An arginine sits amid a helical stretch of this target, a DUF3303 domain-containing protein from a Candidatus Bathyarchaeota archaeon. Around it are a tyrosine, a leucine, a glutamate and a loop with both positive and negative charges. The binder is a nanobody, which meets this site with its CDR loops. The structures here are computed, and so is every call on whether a change strengthens, weakens or preserves binding; nothing is measured.

The target sequence: MKWIAFWDMTPTDMDINLEKYKELLAAREKKDPRFPLKPLSDNYAFPGEYRGFILYGDETTDEQLMNIAYHFKDTMNWTFEPIVTAAKTIEAYMKMKK

The starting nanobody: QVQLVESGGGSVQAGGSLRLSCAASGSTSSLSRLGWFRQAPGKEREGVAALYRSLDMKYYANSVKGRFTVSLDNAKNTVYLQMNSLKPEDTALYYCAATSRFVGLLLDPEEYDYWGQGTQVTVSA

This is the structural model for those sequences.
């Protein structure tokens, strides 16, 4: 299962979230199994906003995603949505069509 | 497009010091991470030290912690590697590398898009 992860914060939390992000990057360098090693995408931000998204691949577990969210528990909101390719949705539709 | 040119390599006795420089040119404003890698004969390329340009966060291989320092001069678009207390095991071809990506392991050579030609460092016993 692949995921899109949205992050969203208030502007006043930017500095504390940069420090928490440094902690997450340091844990990644140590290959801490609580967190994914490599996202499927870069980390993107919407211009002029304090929110963005990252894609995670099939190797990332739901437990790892929860650990990211709770690492930022007081200062950032995270939402995780499952994603599939459009080709997979078309294939499933064609199989069910009468 | 980014070009990276290393300099400062050479021969030194064990316990000595060298300072490597890497001048970046071209579309350097897009670079988010820069670092140093090395390859000894018969070995795979390995990460030595790297940094996040905007976060002022640095990372070192365990074998060089406390001896090597990576730094960036943004005005000159130049990344440095200060190598102190050099050991024969540090003998290698040293590469500068850079990427526009903000994710992936900082010391993983597969995460880097731009590479210099390398500068030789030889440490004699």

Numbering runs sequentially along each chain, with no antibody scheme. At the outset, the nanobody's CDR2 lies along the target helix from Y21 to E29, while CDR3 touches that helix and reaches the target loop at K38, P39 and D42. Every substitution is made in the binder, on the best design so far, called the parent sequence.

## A change in each CDR

Weaker or stronger: the binder with R33Y+Y59H+V103L? Much weaker, by prediction. In the parent sequence, binder R33 sits near the like charge of target R28, Y59 rests on target E29, and V103 lies against target P39 and D42. The variant cannot be placed reliably on the target, so there are no new contacts to show which substitution does the damage.

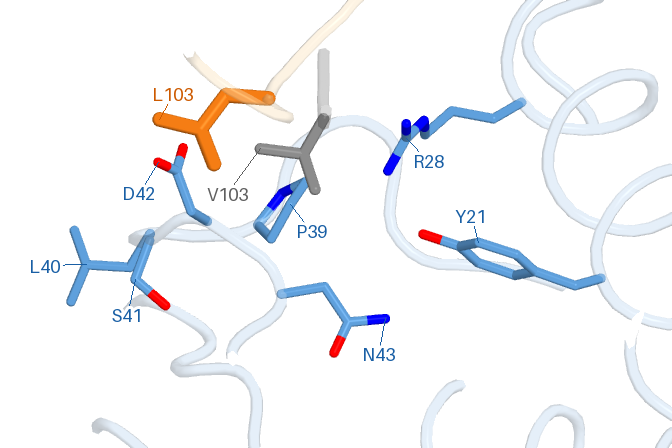
V103L near target R28, P39 and D42, with the old side chain in gray, the new one in orange and target residues in blue. Only one of the repeated predictions is pictured each time, with dashes for its possible hydrogen bonds; the text goes by what most predictions agree on, which may be fewer bonds.

## Moving the aromatic bulk

Is Y52S+V103A+L106Y likely to gain or lose affinity? Likely neither. Serine gives up binder Y52's contact with target L25 and its hydrogen bond to target R28. Meanwhile, binder A103 makes a backbone hydrogen bond to target D42, and Y106 adds packing on target E29. The losses and gains may cancel, and the parent sequence stays.

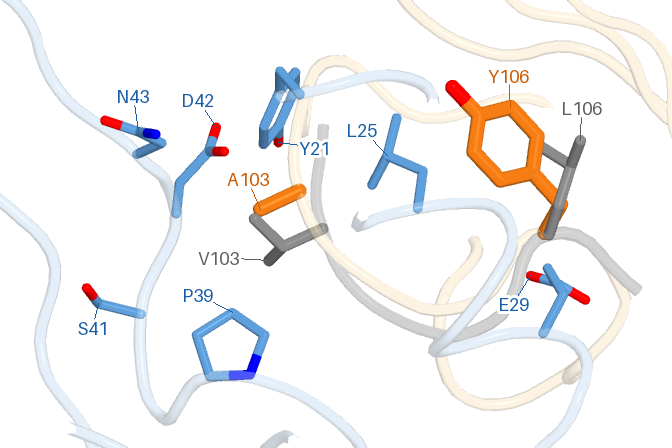
V103A and L106Y, shown with target E29, P39 and D42.

## Two conservative swaps

Does M57L+E111D lose affinity? No, predicted affinity is preserved. Binder M57 spans target K22, L25 and A26, whereas leucine reaches only L25. The shorter acid at binder 111 keeps the salt bridge to target K38. Both look tolerable, but neither is carried forward.

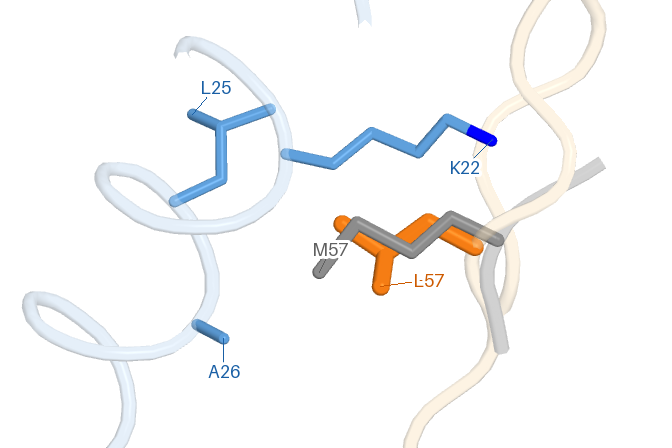
M57L beside target K22, L25 and A26.

## Acids in CDR3

What is the verdict on V103E+E111D: help, hindrance or neither? A large predicted help. Valine at binder 103 only packs against target P39 and D42. Glutamate keeps those contacts, extends to target N43 and I54, hydrogen-bonds to Y21 and forms a salt bridge with R28. Binder D111 still pairs with target K38, and D108 joins it.

E111D has already appeared in a neutral variant, so V103E is the likelier driver: it appears to supply both the reach and the charge this pocket can use. Both substitutions enter the parent sequence.

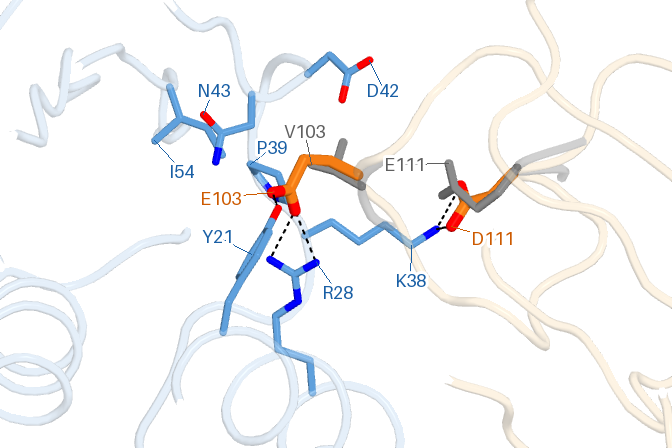
V103E and E111D among target Y21, R28, K38, P39 and D42.

## A ring and two charges

Would L55F+S100K+L107D make the binder better? Probably not; it looks worse. Binder 55 goes from touching target K22 to covering L18, Y21, K22 and L25, while binder 100 remains marginal. But D107 puts an acid near target E29, which leucine only grazed. That repulsion, with lost CDR2 contacts to target K22 and E29, may outweigh the broader packing.

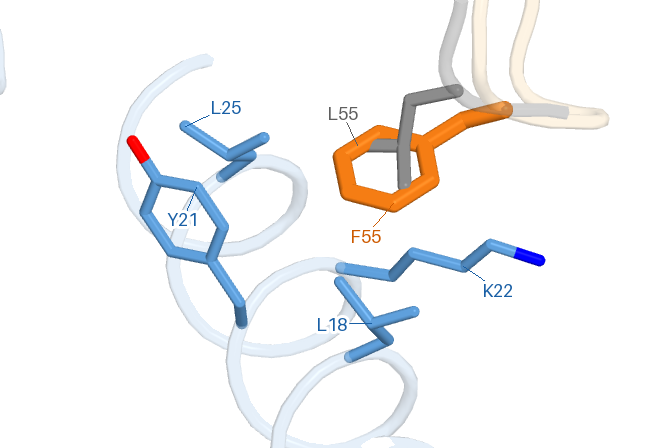
L55F against target L18, Y21, K22 and L25.

## Larger side chains at 104 and 106

Would you expect G104E+L106Y to loosen the binder's hold? Yes, the modelled hold loosens sharply, and no dependable binding geometry emerges. In the parent sequence, binder G104 skims target R28 and E29, and L106 holds E29 through packing and a backbone hydrogen bond. L106Y was part of a neutral variant, so suspicion falls on G104E, which may crowd the loop or repel target E29.

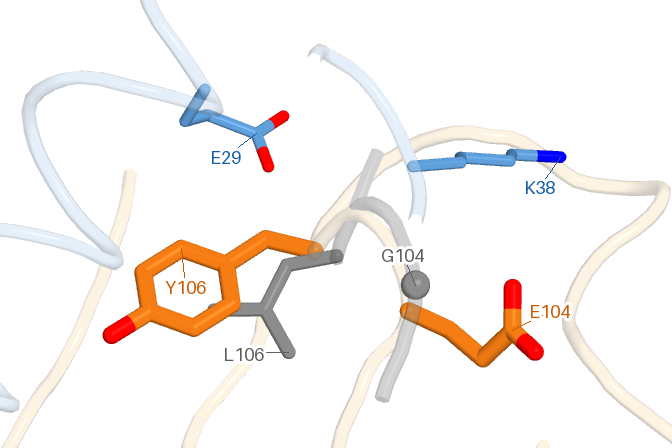
G104E and L106Y with target E29 and K38.

## Two leucines and a serine

Weaker or stronger with M57L+R101S+E103L? Predicted to be weaker. Binder S101 gains a hydrogen bond to target D42, and L57 lets go of target A26. The largest change is at binder 103, where leucine keeps only target P39. It has no charge to offer target R28 and no side-chain hydrogen bond for Y21, which plausibly explains the decline.

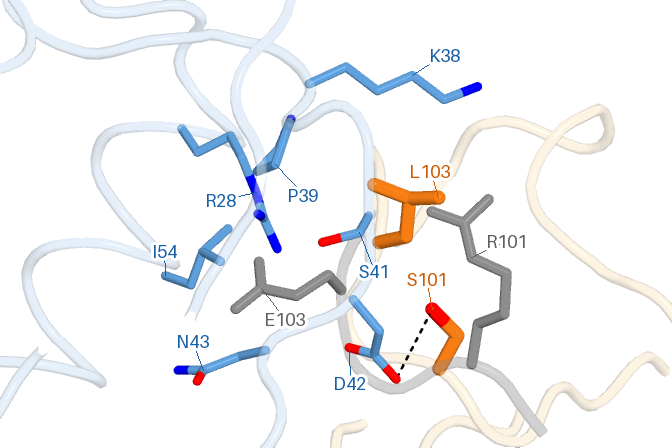
E103L and R101S near target R28, P39, D42 and I54.

## Trimming 101 and 103

Is R101S+E103A likely to gain or lose affinity? Likely to lose it. Binder 101 only brushes target D42, as either arginine or serine. Alanine at binder 103 replaces the glutamate's whole network with glancing contacts around target R28 and P39, and binder F102 slips off target Y21. The emptied pocket is the probable cost.

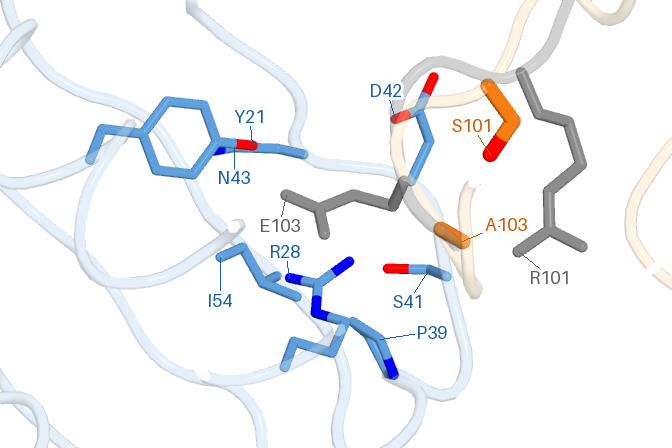
E103A and R101S with target Y21, R28, P39 and D42.

## Alanine with a different partner

Does M57L+E103A lose affinity? Yes, predicted affinity drops. Binder L57 again touches only target L25. A103 keeps packing on target P39 and D42, plus the backbone hydrogen bond to D42, but loses Y21 and R28. Since M57L seemed tolerable earlier, this suggests that backbone anchoring cannot replace the glutamate side chain.

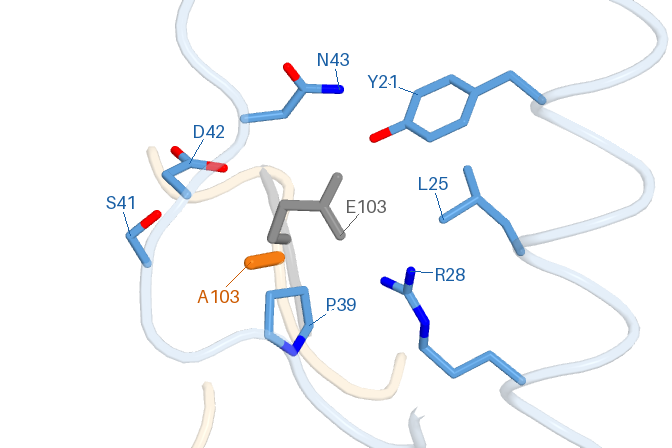
E103A beside target Y21, R28, P39 and D42.

## Nonpolar residues along CDR3

Is S100P+F102I+E103F a help, a hindrance or neither? A serious hindrance, as modelled. Binder P100 stays at the margin, and I102 preserves the contacts with target Y21 and D42. F103 fills the pocket, touching target Y21, L25, R28, P39, D42, N43 and I54, yet loses the salt bridge and side-chain hydrogen bond. Filling space seems insufficient, although proline may also strain the loop.

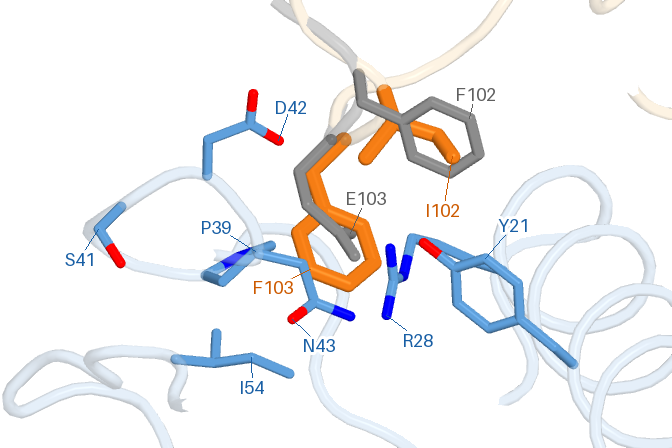
E103F and F102I among target Y21, R28, P39 and I54.

## Reshaping the contacts around the helix

Would Y52F+L105V+L106Y improve the binder? Probably not; it looks far worse. Binder F52 still lies on target L25, and Y106 retains the hold on target E29. Binder L105, however, nestles against target R28, E29, L37 and K38, and the shorter valine scarcely reaches that patch. This is the clearest loss, though the variant does not isolate it.

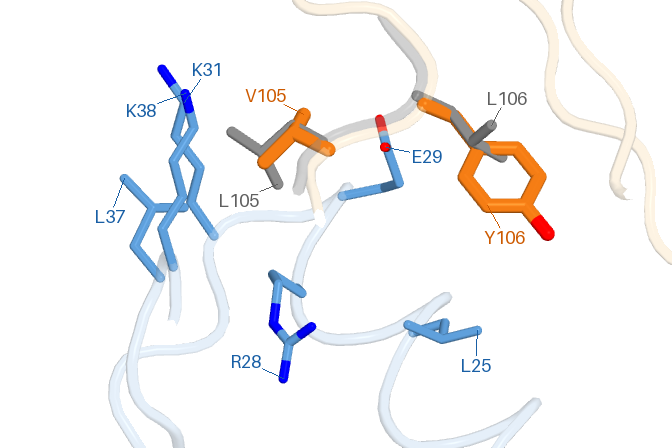
L105V and L106Y near target R28, E29, L37 and K38.

## Three mild swaps

Would you expect M57L+S100T+F102L to loosen the hold? No, the predicted hold is about the same. Binder L57 retreats to target L25, and T100 is as peripheral as serine. L102 keeps phenylalanine's packing on target Y21 and its backbone hydrogen bond to D42, so a ring seems optional there. The parent sequence is kept.

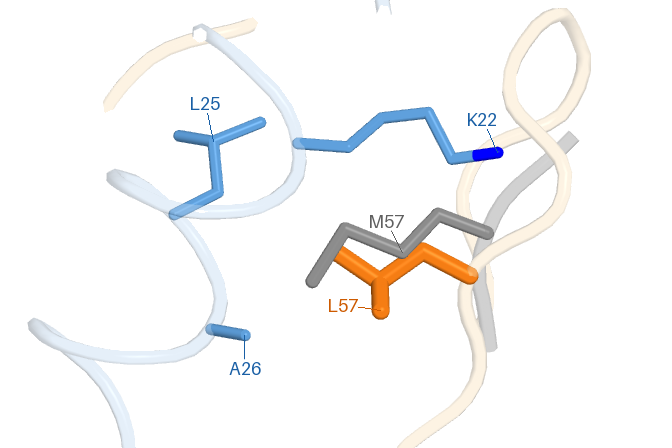
M57L alongside target K22, L25 and A26.

## Charges and a tryptophan

Weaker or stronger with L55D+E103W+L106R? Far weaker in the prediction, with no trustworthy placement on the target. The substitutions remove the binder leucines resting on target K22 and E29, as well as the glutamate paired with target R28. Tryptophan may be too large for that pocket, but the blame cannot be divided.

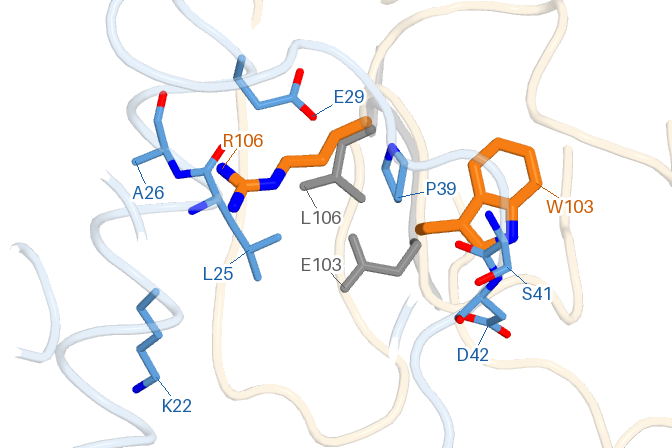
E103W and L106R, with the variant laid onto the parent's pose, near target E29, P39 and D42.

## Two asparagines

Is R101N+L107N likely to gain or lose affinity? Likely to lose a great deal. Binder N101 settles against target D42, which arginine only brushed, and binder 107 stays at the fringe of target E29. Binder Y59 loses its packing on E29, but these small shifts do not explain so large a drop.

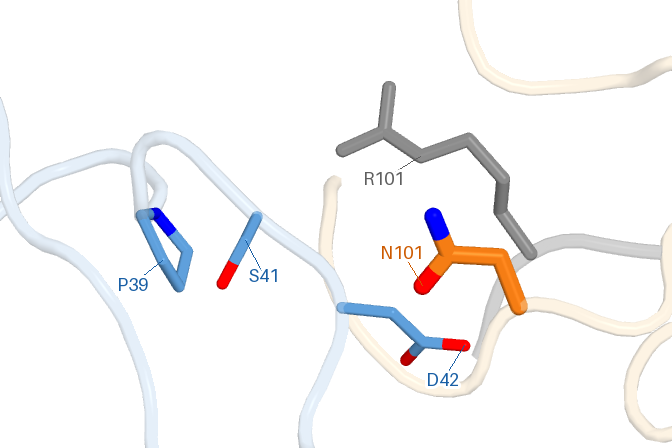
R101N beside target P39, S41 and D42.

## Rearranging positive charge

Does S32K+Y52R+K58T lose affinity? No, it is predicted to gain. Binder positions 32 and 58 make no lasting target contact before or after. R52 keeps tyrosine's packing on target L25 and adds a salt bridge to target E29. Arginine plausibly suits this spot because its long stem can lie on the leucine while its tip reaches the acid. All three substitutions join the parent sequence, and their shares of the gain are unresolved.

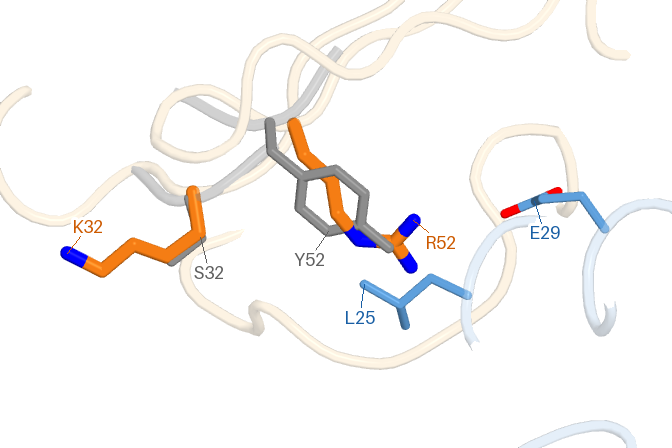
Y52R and S32K, shown with target L25 and E29.

## Hydroxyls in CDR3

And T99S+R101S+F102Y: help, hindrance or neither? A predicted help. Binder 99 stays out of contact, while S101 turns a glancing touch on target D42 into a hydrogen bond. Y102 remains on target Y21 but gives up L25 and the backbone bond to D42. Binder E103 also loses its backbone bond to that aspartate and now sits near its charge.

The serine's bond may contribute, but R101S also appeared in two weaker variants lacking E103, and the mixed contacts give no single explanation. All three are carried forward.

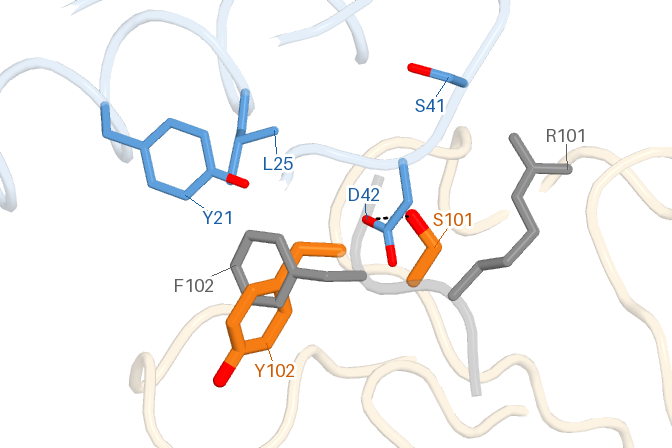
F102Y and R101S near target Y21, L25, S41 and D42.

## Restoring three starting residues

Would Y102F+E103V+D111E make the binder better? Probably not; it looks much worse. Binder F102 regains target L25, and E111 keeps the salt bridge to target K38. V103 shrinks back to target P39 and D42, abandoning Y21, R28, N43 and I54, and binder S101 loses its hydrogen bond. The evidence again points to the glutamate at 103.

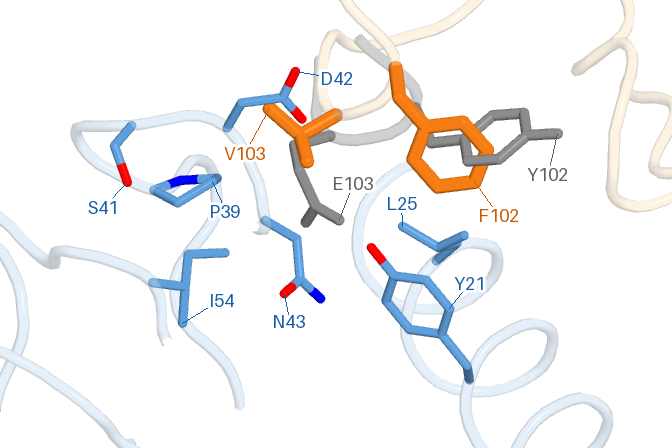
E103V and Y102F with target Y21, L25, P39 and I54.

## Lysine, tyrosine and glycine

Would you expect R52K+L107Y+D108G to loosen the hold? Yes, it is predicted to loosen. Binder K52 keeps the salt bridge to target E29 but leaves L25. Y107 gains packing on target E29 and K31, while G108 forfeits a salt bridge to target K38. Binder L105 and D111 also stop packing on K38, so a poorer grip on that lysine may be part of the cost.

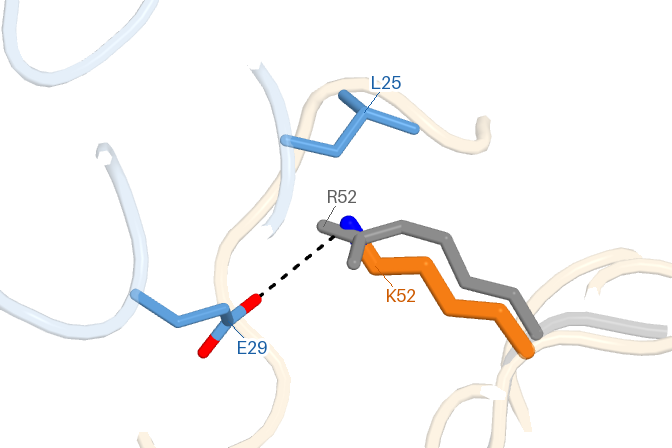
R52K beside target L25 and E29.

## Polar swaps across two loops

Weaker or stronger with L55K+Y59T+S101E? Much weaker, by prediction. Binder 55 loses its backbone hydrogen bond to target K22, and T59 hardly reaches target E29, where tyrosine rested. E101 drops the hydrogen bond to target D42, and binder D108 loses its pairing with target K38. Placing like charges near target K22 and D42 may add to these losses.

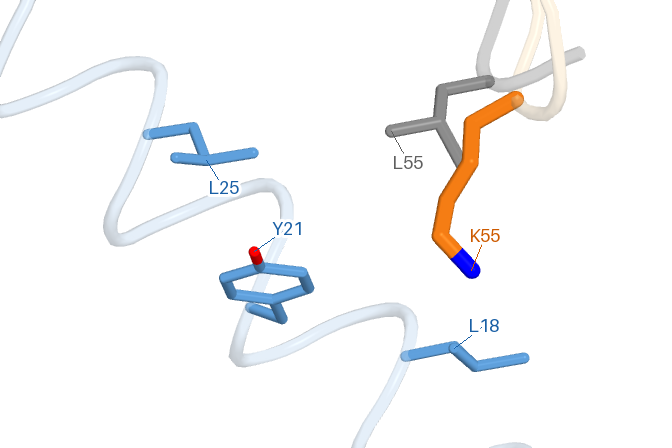
L55K near target L18, Y21 and L25.

## What this target wants

The best design carries S32K+Y52R+K58T+T99S+R101S+F102Y+V103E+E111D. It is predicted to bind far better than the start, with a confidently modelled interface.

Its sequence: QVQLVESGGGSVQAGGSLRLSCAASGSTSSLKRLGWFRQAPGKEREGVAALRRSLDMTYYANSVKGRFTVSLDNAKNTVYLQMNSLKPEDTALYYCAASSSYEGLLLDPEDYDYWGQGTQVTVSA

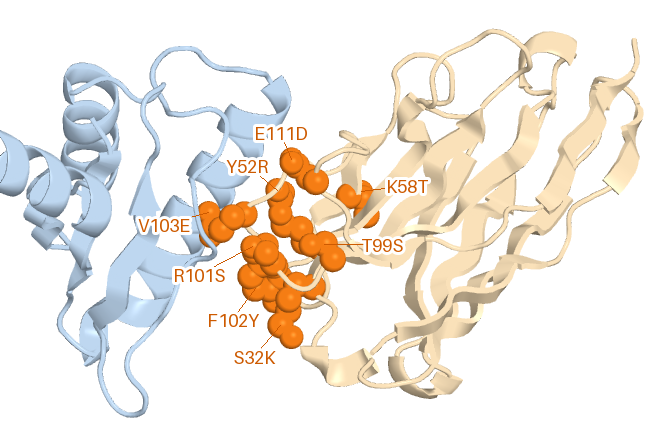
The final complex, with the target in pale blue, the binder in pale orange and side chains that differ from the start as orange spheres.

Above all, the predictions favor glutamate at binder 103, pairing with target R28, hydrogen-bonding to Y21 and packing toward P39 and I54. Every variant that replaces it fares worse, whether the replacement is small, aliphatic or aromatic, though each carries other substitutions too.

Around that anchor, they favor arginine at binder 52 to span target L25 and E29, and acids at 108 and 111 for target K38. Leucine at binder 105 covers the patch between the target's helix and loop, while L106 and Y59 hold target E29. Binder 102 suits a ring or a leucine against target Y21, and serine at 101 can bond to target D42. Along the helix, binder L55 bonds to target K22 through its backbone, and 57 accepts methionine or leucine against target L25.

More tentatively, the predictions argue against shortening binder 105, replacing G104 with glutamate, charging 55, or adding acids at 101 and 107 beside the target's own. Extra packing does not rescue the variants that lose a salt bridge or introduce a repulsion, so the favored side chains are those that match the target's charges as well as its shape.